The starting design was a 92-residue minibinder that lay with its first and third helices against holo-[acyl-carrier-protein] synthase from Actinomycetota.

Target sequence: MRAGCDLVDIARLSAAIDRRPALLTRVFTTRELADARRDGVAEGSEVERARLAARFAAKEATRKALGELRLPFHAVEVRTAEDGAPRLYLHGEPAPLACSLSHDGGLAMAVVVGVDLGTPGTDDHRAGSEGSPPRSDPPPTDIWA

Starting binder sequence: QSMYEMMVDLINDIFDDILELFELKADPRKYRQGQRLLRRFKRRARRRARRWLRENPPREGESDPERLRRFHADIRELERDFNELGEKILDQ

Backbone model:
Amino acid sequence: MRAGCDLVDIARLSAAIDRRPALLTRVFTTRELADARRDGVAEGSEVERARLAARFAAKEATRKALGELRLPFHAVEVRTAEDGAPRLYLHGEPAPLACSLSHDGGLAMAVVVGVDLGTPGTDDHRAGSEGSPPRSDPPPTDIWA
Amino acid sequence: QSMYEMMVDLINDIFDDILELFELKADPRKYRQGQRLLRRFKRRARRRARRWLRENPPREGESDPERLRRFHADIRELERDFNELGEKILDQ
């Protein structure tokens, strides 16, 4: 399967973390925890928990997109690119996957799609055809940054 | 505290965390199904711990936390098996 999506109830995830704080490090990498708290966001705050819920949804969506139900949580890492867009890493390497994160109304959502070598945007247009076609910037997924 | 007791504590922590995360995704019927599966996996993990102790003596200079980390690596396949079966239950 080349696409996956997942929805996470932010309040339910937050309550689970409050009951078992060890879930923070079991599910999220050190980088993901730092990213959730960037820009002065407090541990345990609504903003932090929404960011974490979106990343949990991304990990689940990735498992579905790859059809790899045994994939550990830490094997999938969401990193924030310079432009603020989420990027997926698999086993420490950039994954051939596109990702979009969002949250609203107490739910966090992630959509993950596979990116093949023949995906749209591959263009053999000219000399320097190995040069990238124009990339569209992904829309911001978390305006609470 | 003995090494075996530390290993059992680790098993309990891992599987309790897994069950908590499963609860986020499962309705009550699926949650009960997952709990039954978890109890079987805990039993397997404890049997593996006893065997592991016999087969894996302390290495020279190895601390208890380092030895415990080696055991943790050994049971990760059981953890993955549980997660995979849990996802299949959710897809029913």

On binder helix 1, Asp17 and Glu20 faced the target's Arg19, Arg20 and Arg26, while Leu21 and Leu24 rested on a neighboring hydrophobic surface. Helix 3 ran past the target loop carrying Leu69 and Arg70. All structures and binding effects described here came from computation, not from experiment.

## Mutant 1: Lys88His

Histidine replaced Lys88, a helix 3 residue that only grazed the target's Leu69. The mutant ranked worse than the starting design and was set aside. It could not be placed reliably on the target, and so faint an original contact did not explain the loss.

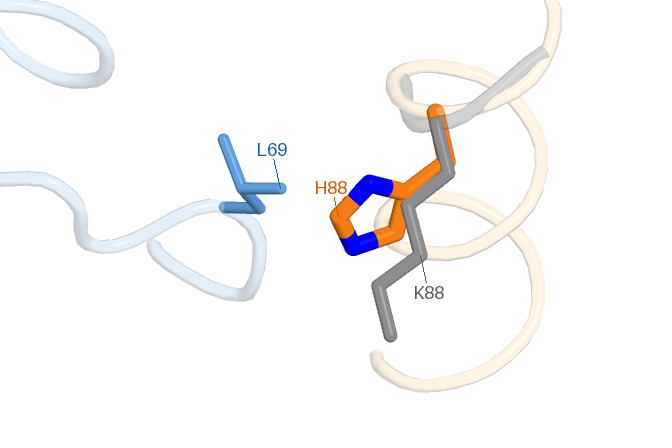
Lys88His overlaid on the earlier pose near target Leu69, with the old side chain gray, the new one orange and target residues blue. The close-ups each come from a single predicted structure, whose polar contacts are dashed; the discussion ignores those that don't recur across predictions.

## Mutant 2: Arg80Ala

Arg80 on helix 3, which leaned against the target's Arg70, was trimmed to alanine. This mutant was far superior by the score and became the best design so far. Ala80 still touched Arg70, although binder Glu79 lost its salt bridge to target Arg26. Removing a positive charge from beside another probably relieved repulsion.

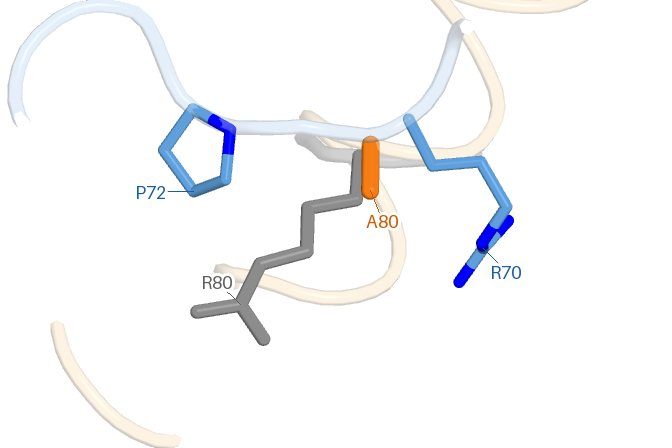
Arg80Ala beside target Arg70 and Pro72.

## Mutant 3: Glu20Tyr

Tyrosine took the place of Glu20 on helix 1, which formed a salt bridge with target Arg19 and lay against target Arg20. The result ranked far worse than the best design so far. No dependable binding mode emerged, perhaps because a neutral ring could not stand in for a carboxylate among these arginines.

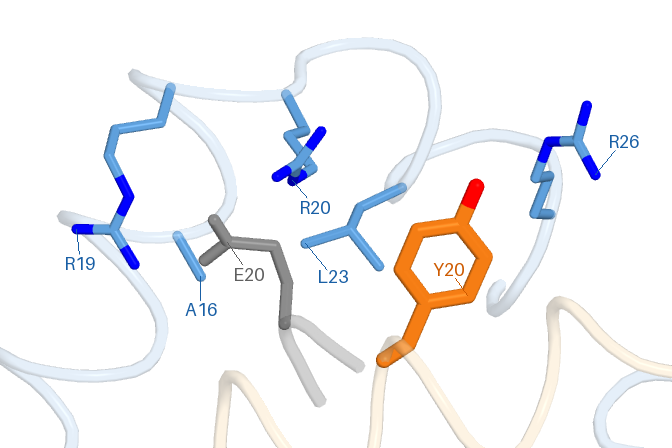
Glu20Tyr with target Ala16, Arg19, Arg20, Leu23 and Arg26.

## Mutant 4: Ala80Trp + Asp81Glu

Both changes involved partners of the target's Arg70: Ala80 touched it, and Asp81 formed a salt bridge with it. Together they proved far inferior by the score. Trp80 merely brushed target Arg70 and Pro72, Glu81 held no lasting contact, and binder Lys25 lost its bridge to target Asp6. Either the bulky ring or the longer acid may have fitted the loop poorly.

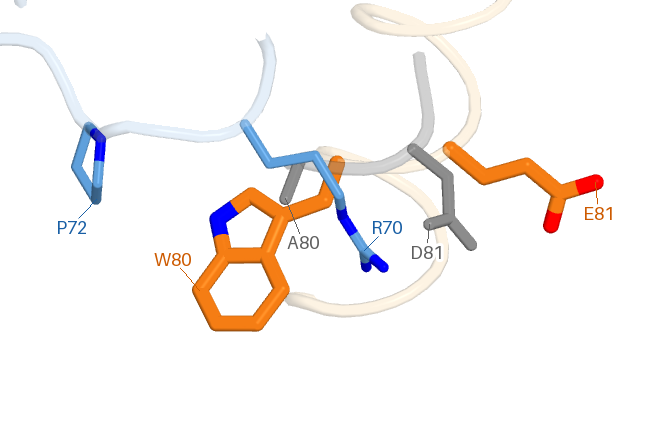
Ala80Trp + Asp81Glu near target Arg70 and Pro72.

## Mutant 5: Glu20Asn

Binder Glu20, the partner of target Arg19 and Arg20, was changed to asparagine. The mutant ranked far worse, and its position on the target was uncertain. A small polar residue had now fared as poorly as a large aromatic one, suggesting that the missing charge mattered.

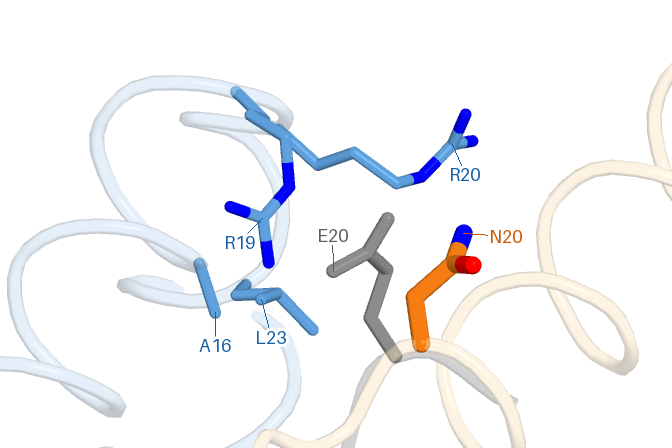
Glu20Asn overlaid on the earlier pose, with target Ala16, Arg19, Arg20 and Leu23.

## Mutant 6: Leu21Ile + Glu87Lys

Binder Leu21, nestled among the target's Leu23, Val27, Phe56 and Phe73, became isoleucine. Binder Glu87, which touched target Leu69 and sat near the like-charged Glu60, became lysine. The pair ranked worse.

Ile21 kept the same neighbors. Lys87 gained a salt bridge to Glu60 but came close to the positive target Arg63, and the binder shifted, parting its Ile14 from target Arg26 and its Ala80 from target Arg70. The cost could have come from isoleucine's different branching, the new repulsion, or both.

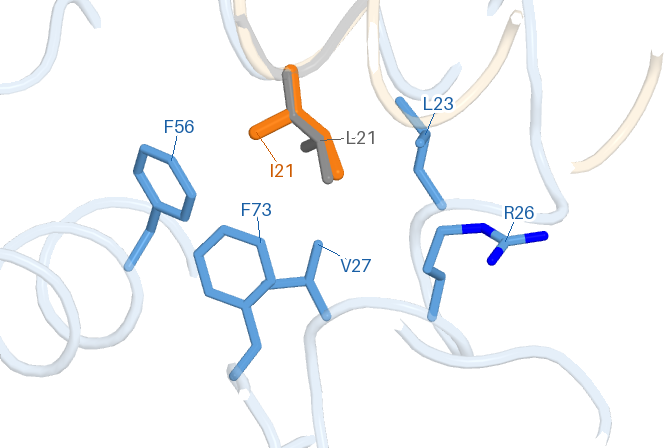
Leu21Ile among target Leu23, Arg26, Val27, Phe56 and Phe73, with the earlier binder overlaid on the new pose.

## Mutant 7: Asp17Met

Methionine replaced Asp17 on helix 1, which bridged the target's Arg20 and Arg26 and touched its Leu23. By the score, this mutant was far inferior. No convincing placement was found for it. Methionine offers a hydrophobic surface but no charge, so the lost salt bridges were the likely cause.

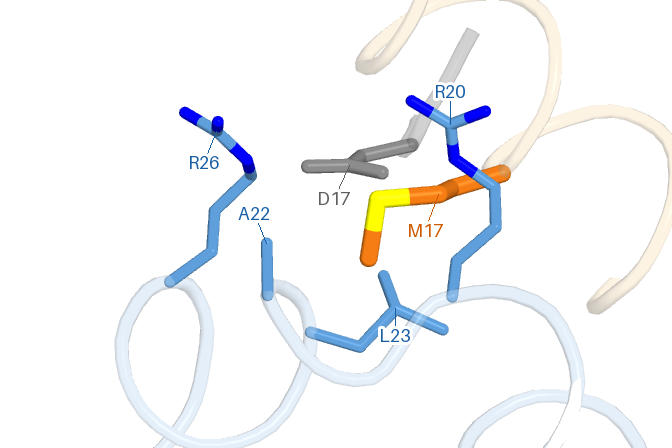
Asp17Met overlaid on the earlier pose, with target Arg20, Ala22, Leu23 and Arg26.

## Mutant 8: Asn83Met

Asn83 on helix 3, which scarcely reached the target's Arg63 and Leu69, was changed to methionine. The mutant ranked better, and the change was carried forward with Ala80. Met83 settled against target Phe73, while binder Glu87 gained a salt bridge to Arg63. The longer, nonpolar side chain probably extended the hydrophobic contact made by binder Leu21.

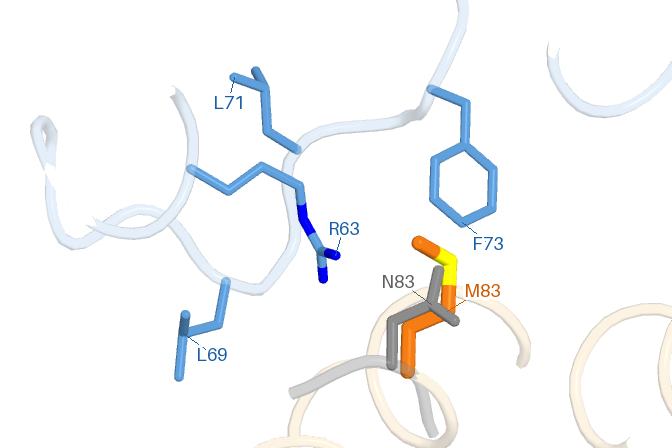
Asn83Met with target Arg63, Leu69, Leu71 and Phe73.

## Mutant 9: Glu84Gly

Glycine replaced binder Glu84, which lay across target Leu69 and Arg70 and formed a salt bridge with the latter. The ranking was essentially unchanged, and glutamate was retained. Gly84 made only glancing contact with those residues, so the glutamate's interactions apparently brought little net benefit.

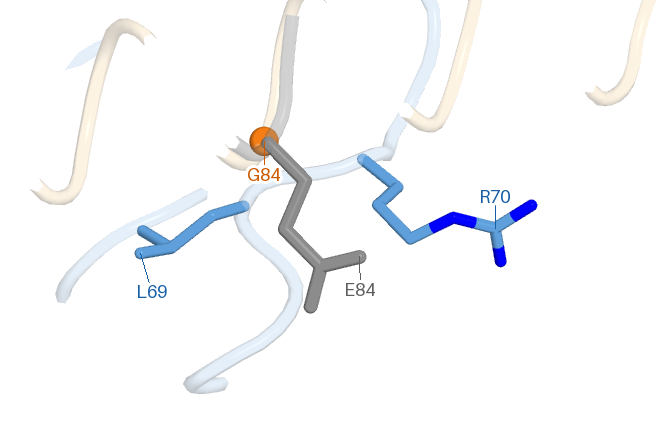
Glu84Gly beside target Leu69 and Arg70.

## Mutant 10: Glu20Tyr

Tyrosine was again placed at binder position 20, now in the design carrying Met83. Here Glu20 touched target Ala16, Arg20 and Leu23 and bridged to Arg19. The mutant ranked far worse. Tyr20 reached all the same residues and hydrogen-bonded to Arg19, which suggested that neither packing nor a neutral hydrogen bond could replace the charge pair.

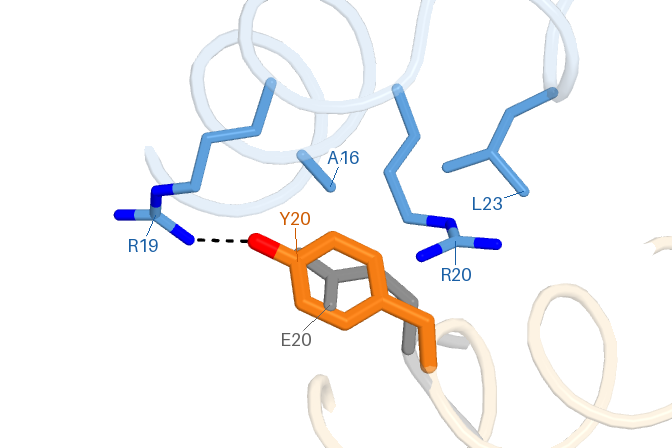
Glu20Tyr with target Ala16, Arg19, Arg20 and Leu23.

## Mutant 11: Glu84Asp

Binder Glu84, still lying on target Leu69 and bridged to Arg70, was shortened to aspartate. The outcome was far inferior by the score. Asp84 touched Arg70 but lost the salt bridge and Leu69. Since glycine had given up much the same without penalty, the contacts did not explain this result. One possibility was that a poorly placed charge cost more than none.

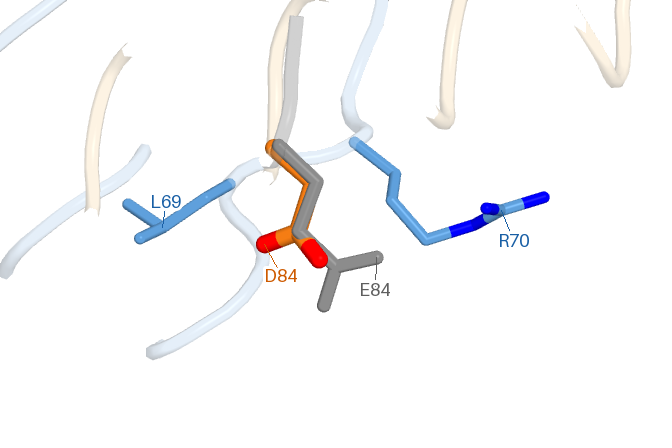
Glu84Asp beside target Leu69 and Arg70.

## Mutant 12: Leu24Glu

Glutamate replaced binder Leu24, which rested on target Arg12 and Leu13 and made a backbone hydrogen bond to Arg12. This mutant ranked far worse and had no well-defined position on the target. Despite the nearby arginine, the site probably needed a nonpolar side chain, since drawing a carboxylate out of water to cover a leucine is costly.

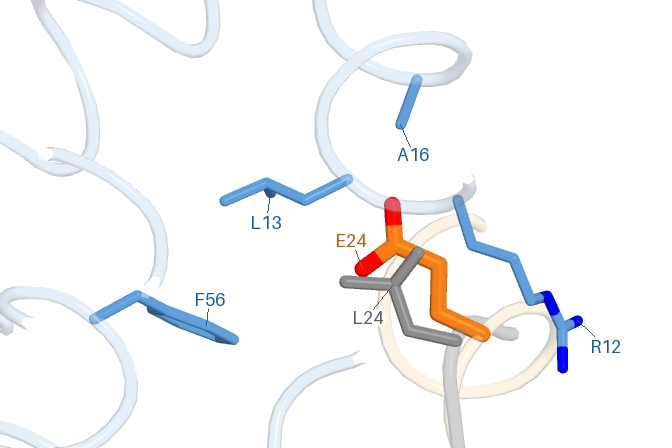
Leu24Glu overlaid on the earlier pose, with target Arg12, Leu13, Ala16 and Phe56.

## Mutant 13: Glu87Gln

Binder Glu87 touched target Leu69 and bridged to Arg63, but also lay near the target's acidic Glu60. Changing it to glutamine gave a mutant superior by the score, which became the best design so far. Gln87 kept only the Leu69 contact. Escaping the repulsion from Glu60 seemingly outweighed the lost salt bridge.

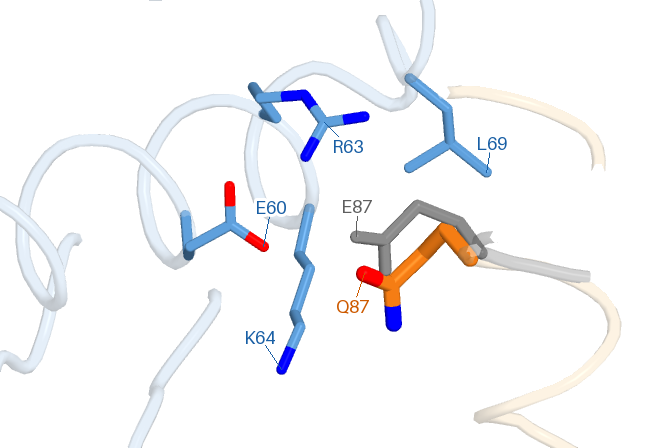
Glu87Gln with target Glu60, Arg63, Lys64 and Leu69.

## Mutant 14: Gln87Ser + Leu90Lys

Serine replaced binder Gln87, which rested on target Leu69, and lysine replaced binder Leu90, which had no consistent target contact. The combination ranked far worse.

Ser87 hydrogen-bonded to target Arg63, and Lys90 bridged to target Asp6 and Glu60. However, the binder moved, separating its Ile14 from target Arg26 and its Leu24 from target Arg12. The new polar contacts may have come at the expense of helix 1, though neither change was tested alone.

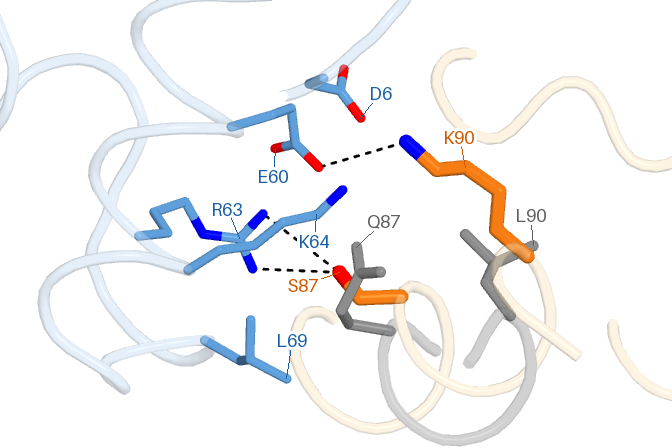
Gln87Ser + Leu90Lys with target Asp6, Glu60, Arg63, Lys64 and Leu69.

## Mutant 15: Glu20Phe + Leu21Ala

Binder Glu20, bridged to target Arg19, became phenylalanine, while Leu21, seated on target Leu23, Val27, Phe56 and Phe73, became alanine. By the score the mutant was far inferior, and it yielded no trustworthy complex. Losing the charge and shrinking the hydrophobic side chain could both have contributed.

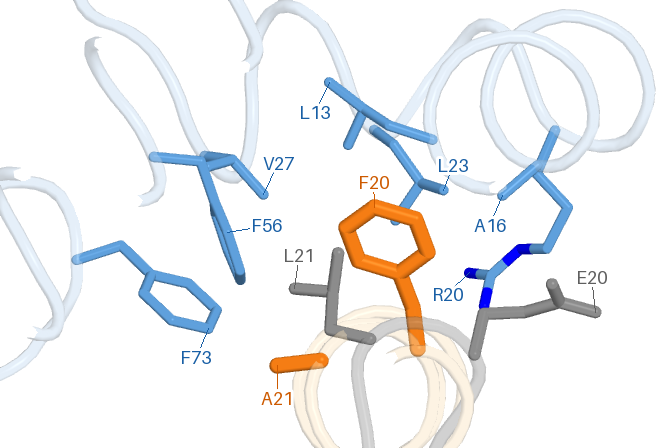
Glu20Phe + Leu21Ala with target Leu13, Ala16, Arg20, Leu23, Val27, Phe56 and Phe73.

## Mutant 16: Ile18Leu + Glu23Gly

On helix 1, leucine replaced Ile18, which made no persistent target contact, and glycine replaced Glu23, whose backbone hydrogen-bonded to target Arg12. The mutant ranked better, and both changes were kept. Leu18 lightly brushed target Phe73, and Gly23 preserved the backbone bond. These small differences neither explained the gain nor showed which change produced it.

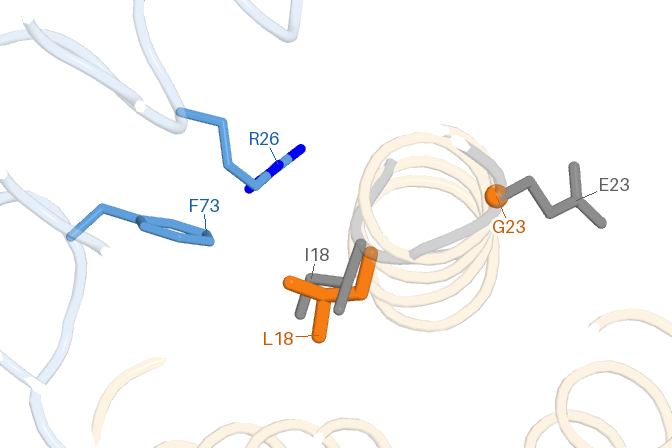
Ile18Leu + Glu23Gly with target Arg26 and Phe73.

## The resulting design

Mutant 16 was the best design overall, carrying Ile18Leu + Glu23Gly + Arg80Ala + Asn83Met + Glu87Gln. It ranked far better than the start, and its interface was predicted with confidence.

Final binder sequence: QSMYEMMVDLINDIFDDLLELFGLKADPRKYRQGQRLLRRFKRRARRRARRWLRENPPREGESDPERLRRFHADIRELEADFMELGQKILDQ

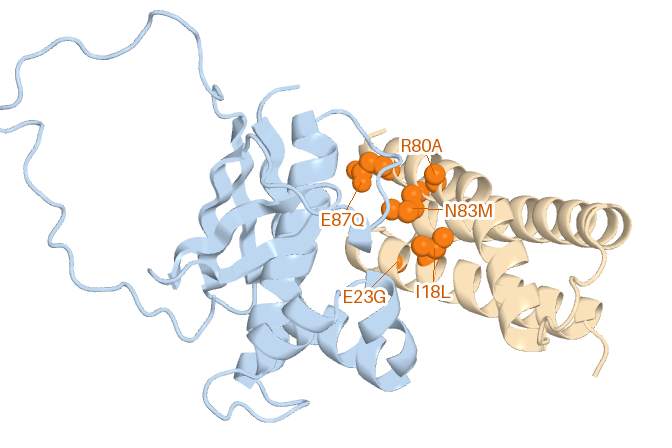
The final complex, with the target pale blue, the binder pale orange and the side chains that differ from the start as orange spheres.

On binder helix 1, the predictions favored acids facing the target's arginines and leucines covering its hydrophobic surface. Asp17 paired with target Arg20 and Arg26, and Glu20 with target Arg19; every neutral replacement tried for either ranked far worse. Leu21 covered target Leu23, Val27, Phe56 and Phe73, although it was never changed alone. Leu24 lay on target Arg12 and Leu13, where an acid was strongly disfavored.

On helix 3, the predictions favored a small, neutral residue at position 80 beside target Arg70, methionine at 83 against target Phe73, and uncharged glutamine at 87, near the opposite charges of target Glu60 and Arg63. Binder Glu77, Asp81 and Glu84 formed salt bridges with Arg70, though position 84 tolerated glycine while faring poorly with aspartate.

For predicted binding, the things to avoid were a like charge close to a target charge, the loss of the helix 1 acids, and a charge on the hydrophobic surface. New salt bridges were no guarantee of improvement, since the mutants that gained them while shifting the binder ranked worse.